An acidic surface wrapped around a hydrophobic helical patch posed a double problem for a binder: covering exposed nonpolar side chains while accommodating the carboxylates beside them. The target was an acyl carrier protein from Bacteroidota, and the binder was a nanobody (VHH). All structures and binding effects described here were predicted by computation, and none was measured experimentally.

Target sequence: MNNSEKLLNVFSNALGIRKDKVNDQLAYQTFPQWDSISHMVLITELEDAFEIQLNDKDVLQMDTYSNVKSQLQKYNISFD

Starting nanobody: QVQLVESGGGMVQPGGSLRLSCAASGFTGTVKLLSWVRRAPGKGPEWVSTITVETGTTSYADSVKGRFTISRDNAKNTLYLQMNSLKPEDTALYYCTAFVKEPDSGRRRRRLYWGQGTQVTVSS

Residues were numbered sequentially along each chain, without an antibody numbering scheme. In the starting model, nanobody framework residues V37, W47 and W114 surrounded target I37, while L33 of CDR1 and F99 and L112 of CDR3 covered target M40. Binder K32, K101, R109 and R110 formed salt bridges among the target's E47, D48 and D56. Each nanobody mutant was made from, and compared with, the working design, meaning the highest-ranked sequence up to that point.

The mutant T50->S + F99->I was strongly disfavored by the calculation. In CDR3, F99 had rested against target M40, I43 and T44, whereas T50 in CDR2 had only grazed target S36 and M40. The mutant could not be placed reliably on the target. A branched isoleucine may have covered the helix less well than a flat ring, although the two changes were not separated.

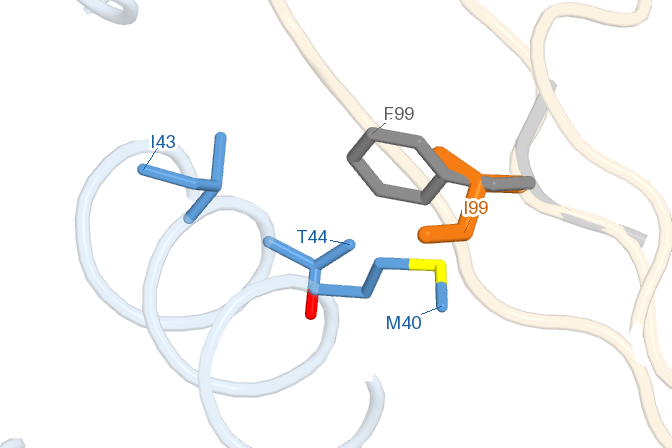
F99->I is overlaid on the earlier design's pose near target M40, I43 and T44, with the old side chain gray, the new one orange and target residues blue. These views use one predicted model apiece and draw its polar contacts as dashes; the text follows the consensus of the predictions, so the two can differ.

With S35->D in CDR1, predicted affinity fell. The serine had made only marginal contact with target M40, and no dependable binding geometry emerged for the aspartate. A carboxylate next to a nonpolar patch probably carried a desolvation cost.

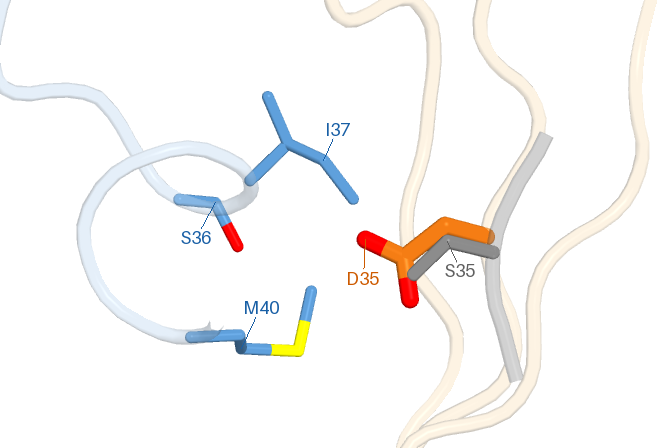
S35->D is shown with target S36, I37 and M40.

The CDR3 mutant F99->H + G106->T + R110->H was predicted to bind much worse. Binder R110 had formed salt bridges with target E47 and D56 and a hydrogen bond to the target L54 backbone, while G106 had scarcely reached target Q53. The new contacts were uncertain. Histidine, shorter than arginine and more polar than phenylalanine, may have compromised both the charge pairing and the nonpolar cover.

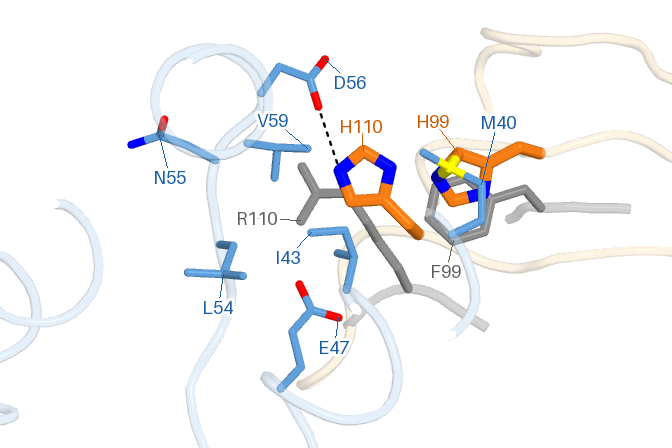
R110->H and F99->H appear with target M40, I43, E47, L54 and D56.

F99->W alone was favored by the calculation and became the working design. The indole kept the packing against target M40 and I43 and formed a hydrogen bond to target T44, which phenylalanine had merely leaned on. Elsewhere, binder R107 lost its hydrogen bond to the target E51 backbone. The gain plausibly came from adding a donor while preserving an aromatic face.

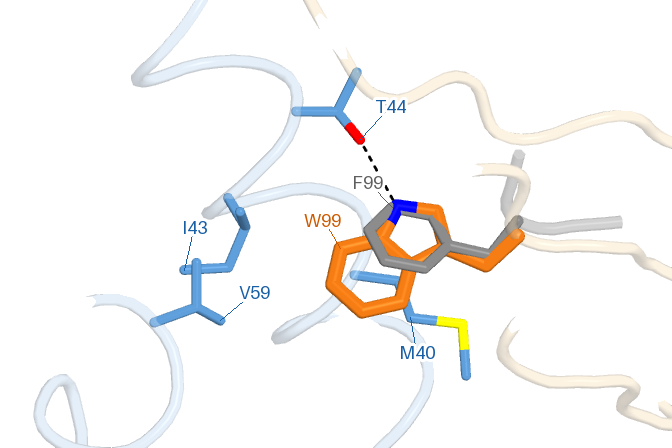
F99->W is shown against target M40, I43, T44 and V59.

Predicted affinity fell sharply for W99->L + D104->S + G106->N, all in CDR3. Besides the helix contacts of W99, the working design had a hydrogen bond from the G106 backbone to target Q53, which binder D104 only brushed. No convincing complex was obtained. Loss of the ring or of glycine's backbone freedom could each have contributed.

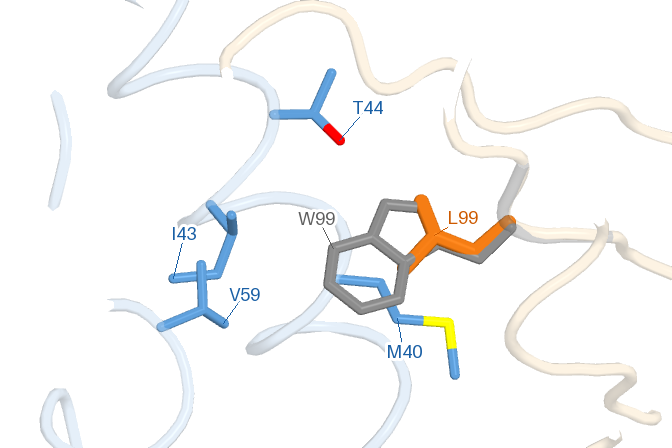
W99->L is superimposed on the earlier design's pose beside target M40, I43, T44 and V59.

The single change R110->Y was far inferior by the score. The arginine had packed against target E47, bonded to it through the main chain, and paired its charge with both E47 and D56. The tyrosine mutant had no well-defined position on the target. In this background, which carried W99 and R108, a neutral ring apparently could not make up for the arginine's interactions.

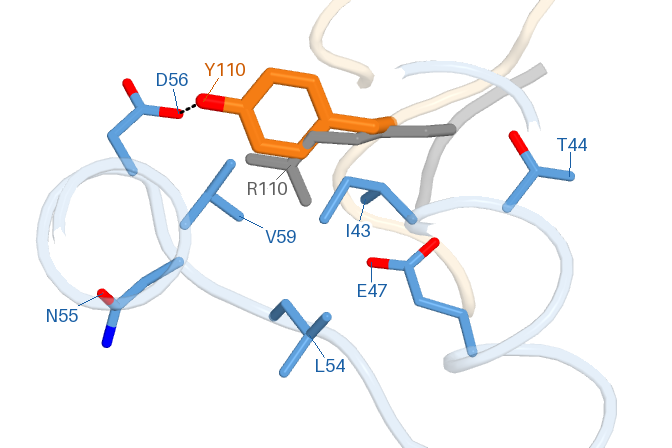
R110->Y is drawn among target I43, T44, E47, L54, D56 and V59.

The calculation strongly disfavored S35->A + T50->L + R109->Y, which altered all three CDRs. In the working design, T50 was hydrogen-bonded to target S36, S35 lay at the edge of target M40, and R109 rested on target Q53 with its backbone bonded to target E47. The mutant's geometry was unresolved. Leucine lacked the threonine hydroxyl and tyrosine removed a positive charge facing an acidic protein, so either might have been costly.

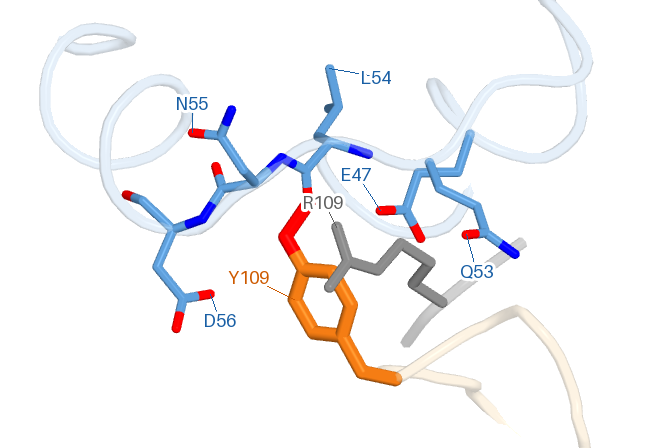
R109->Y appears beside target E47, Q53, L54, N55 and D56.

R109->Q + R110->I was predicted to bind much worse. These adjacent CDR3 arginines had engaged target E47, Q53, L54 and D56, and no trustworthy arrangement was found without them. Both replacements were neutral, and isoleucine presumably offered too little reach or contact surface to repay the salt bridges lost at position 110.

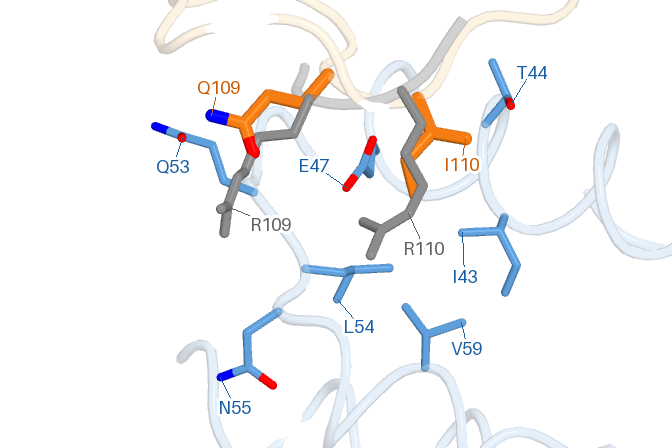
R110->I and R109->Q are laid onto the earlier design's pose near target I43, E47, Q53, L54 and V59.

For W99->F + R108->E + R110->Y, predicted affinity rose sharply, and this mutant became the working design. Binder Y110 lay against target I43, E47, L54 and V59, retained the backbone hydrogen bond to E47, and formed a hydrogen bond to D56. The restored F99 covered target M40 and I43. Binder R108 had been salt-bridged to target D48, whereas E108 only skimmed target Q53. Nearby, binder K101 gained a hydrogen bond to the target L54 backbone, and R107 moved its packing from target E51 to Q53, which binder R109 released.

Because R110->Y alone had been strongly disfavored, its effect depended on one or both accompanying changes. The smaller ring at 99 may have left room for tyrosine beside target I43, or E108 may have helped the loop settle differently.

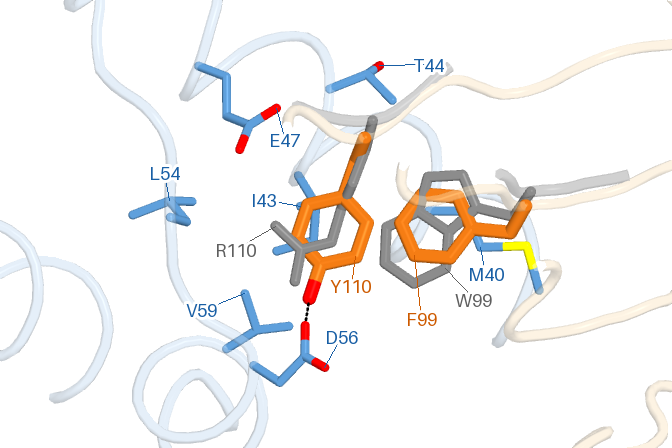
R110->Y and W99->F are shown with target M40, I43, E47, L54, D56 and V59.

The CDR3 mutant E108->K + L112->M was far inferior by the score. Binder K108 formed a backbone hydrogen bond to target Q53, which the glutamate had hardly met, and M112 added target V41 to the leucine's contacts with I37 and M40. These contacts did not explain the decline. Methionine's flexibility or an altered charge balance in an already basic loop might have been responsible.

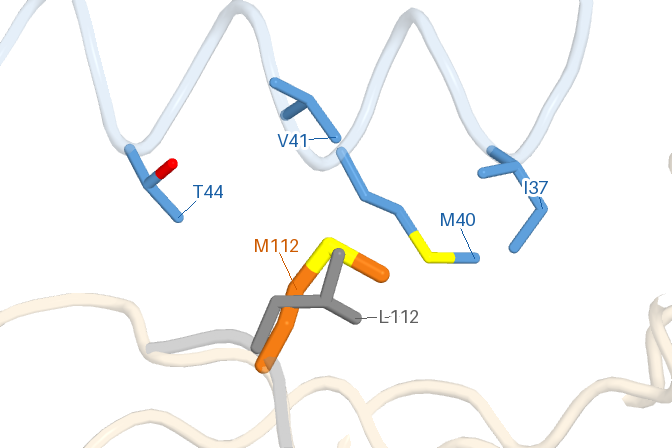
L112->M is drawn against target I37, M40, V41 and T44.

With K101->Y + L112->F, predicted affinity fell steeply. In CDR3, K101 had supplied a salt bridge to target D56 and a hydrogen bond to the target L54 backbone, and L112 had fitted against target I37 and M40. The mutant yielded no reliable bound structure. Tyrosine could not preserve the ion pair, and phenylalanine may have been too bulky for the leucine's place.

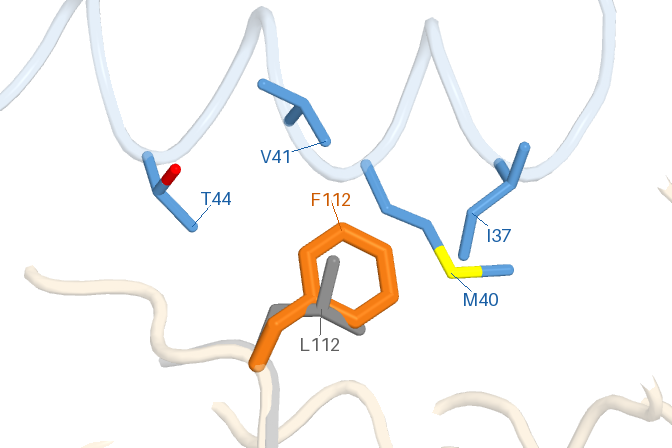
L112->F is overlaid on the earlier design's pose with target I37, M40, V41 and T44.

L33->A + Y110->F was predicted to bind better and was carried forward as the working design. Binder F110 preserved the packing against target I43, E47, L54 and V59 and the backbone hydrogen bond to E47, giving up the bond to D56. In CDR1, A33 largely withdrew from target M40. The tyrosine hydroxyl and the larger side chain at 33 thus seemed dispensable here. Lost contacts alone did not account for a gain, which might have reflected easier burial of the ring or reduced crowding.

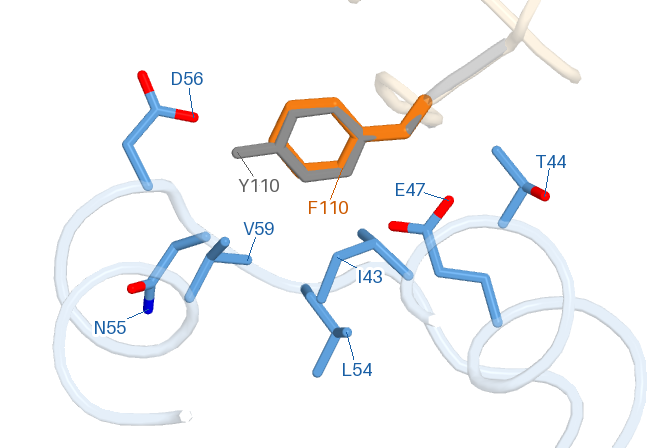
Y110->F appears among target I43, T44, E47, L54, D56 and V59.

F99->I + K101->H was heavily disfavored by the calculation. It removed the ring covering target M40 and I43 together with the lysine that engaged target L54 and D56, and the binding mode became indeterminate. The result agreed with earlier mutants lacking an aromatic residue at 99 or lysine at 101, although none had isolated either loss.

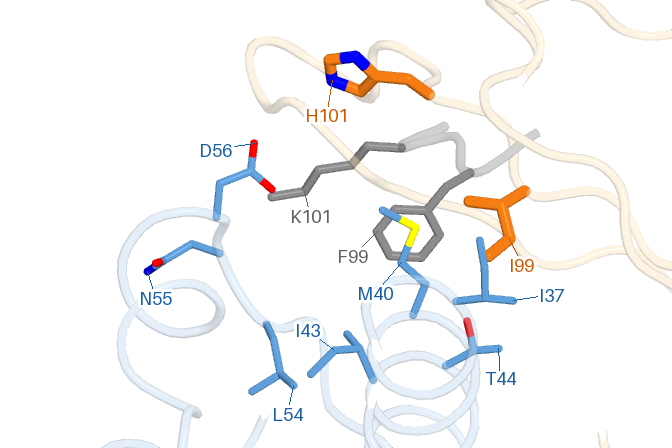
F99->I and K101->H are shown with target M40, I43, T44, L54 and D56.

Predicted affinity fell markedly with K32->N + D104->L. In CDR1, K32 had formed a salt bridge with target D56, which the shorter, neutral asparagine hardly reached. Binder position 104 had no persistent target contact before or after. The lost ion pair was the simplest explanation, but an effect of leucine on CDR3 conformation could not be excluded.

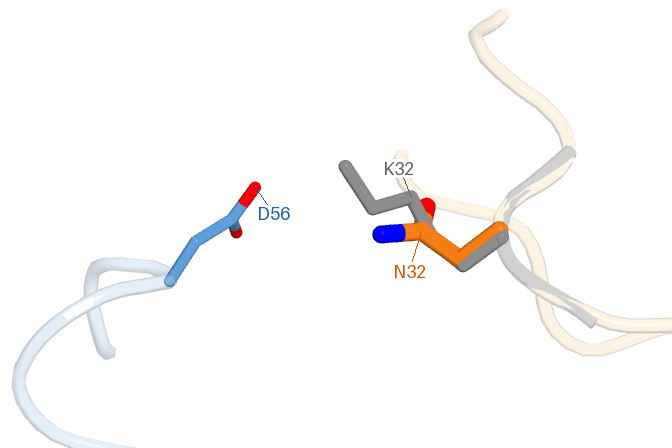
K32->N is drawn next to target D56.

The mutant F110->M + R111->G + L112->V was predicted to bind far worse. Binder F110 had occupied the surface between target I43, E47, L54 and V59, R111 had lightly touched target T44, and L112 had covered target I37 and M40. No new contacts could be assigned with confidence. Losing the ring, shortening the leucine and loosening the intervening backbone may together have disrupted this CDR3 segment.

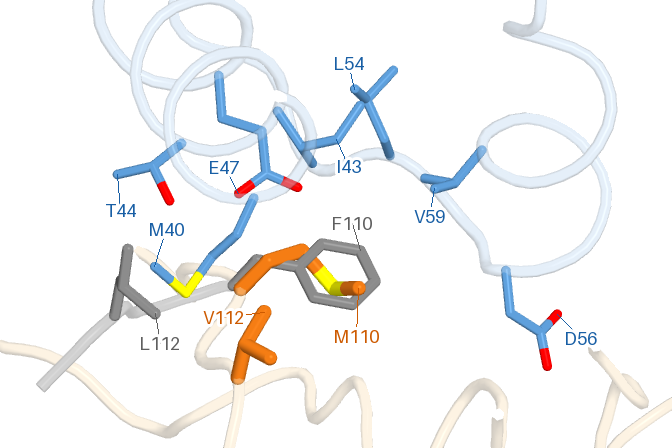
F110->M and L112->V appear with target M40, I43, T44, E47, L54 and V59.

By the score, D104->S + R107->T + R109->Y was greatly inferior. Binder T107 still lay against target Q53 but lacked the arginine's hydrogen bond to it. Y109 exchanged a salt bridge with target D48 for glancing contact with target E47 and Q53, and binder position 104 again made no lasting contact. Weaker polar pairing along this edge of CDR3 was a likely cause.

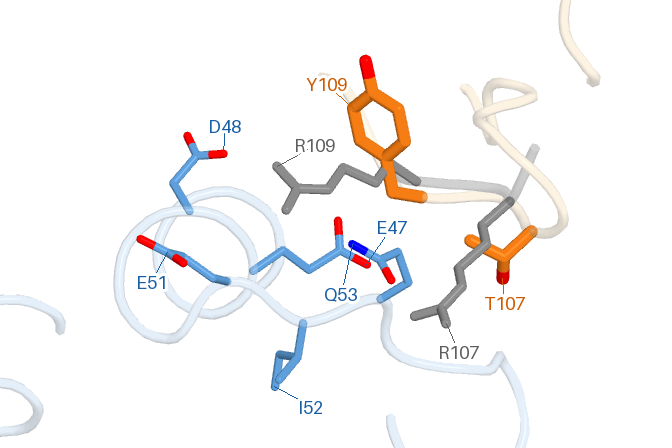
R109->Y and R107->T are shown near target E47, D48, E51, I52 and Q53.

K101->F + L112->I was strongly disfavored by the calculation. Phenylalanine could reproduce neither the lysine's salt bridge to target D56 nor its hydrogen bond to the target L54 backbone. Isoleucine, branched closer to the main chain, may also have fitted target I37 and M40 less well than leucine. Without a credible model of the complex, both explanations remained tentative.

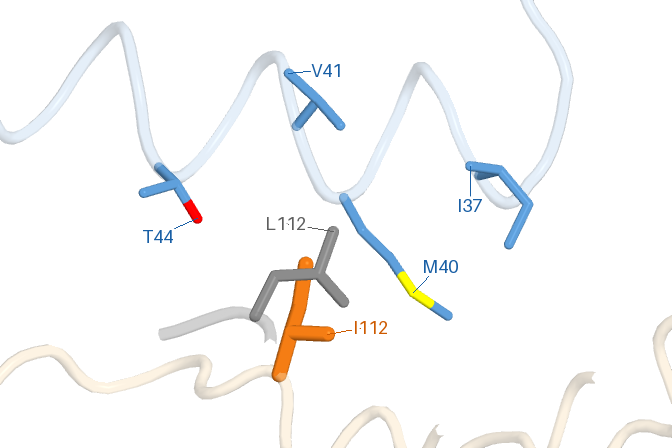
L112->I is drawn beside target I37, M40, V41 and T44.

The best design of the series differed from the start by L33->A + R108->E + R110->F. It was predicted to bind far better than the starting nanobody, and its interface was modelled with confidence.

Final nanobody: QVQLVESGGGMVQPGGSLRLSCAASGFTGTVKALSWVRRAPGKGPEWVSTITVETGTTSYADSVKGRFTISRDNAKNTLYLQMNSLKPEDTALYYCTAFVKEPDSGRERFRLYWGQGTQVTVSS

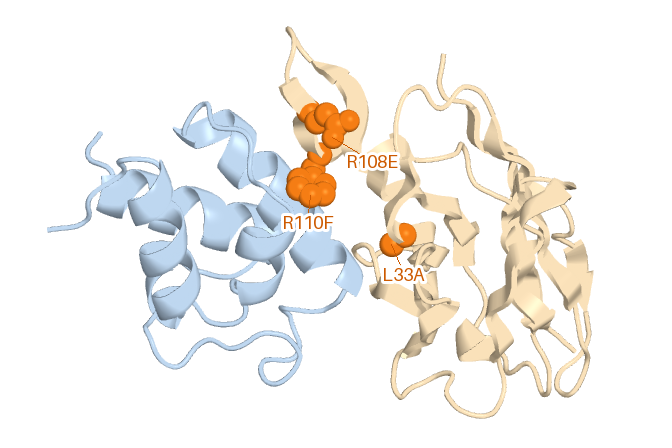
The whole final complex is shown with the target pale blue, the binder pale orange and the side chains that differ from the start as orange spheres.

Overall, the predictions favored a nonpolar center bordered by well-placed cations. At the center, binder F99 covered target M40 and I43, F110 lay against target I43, E47, L54 and V59 with its backbone bonded to E47, and L112 covered target I37 and M40. Binder V37, W47, T97 and W114 enclosed target I37. At the border, binder K32 and K101 paired with target D56 and R109 with target D48, while R107 and T50 made hydrogen bonds to target Q53 and S36, respectively.

The predictions disfavored aspartate at binder position 35, as well as mutants that put an aliphatic residue or histidine at 99 or 110, replaced L112, or removed the bordering cations, although most of that evidence came from combined changes. Positive charge appeared useful at particular sites rather than in bulk, since the best design had given up arginine at 108 and 110. The aromatic positions were best chosen in context: tryptophan at 99 was favored alongside R110, whereas tyrosine or phenylalanine at 110 was favored in designs carrying F99 and E108.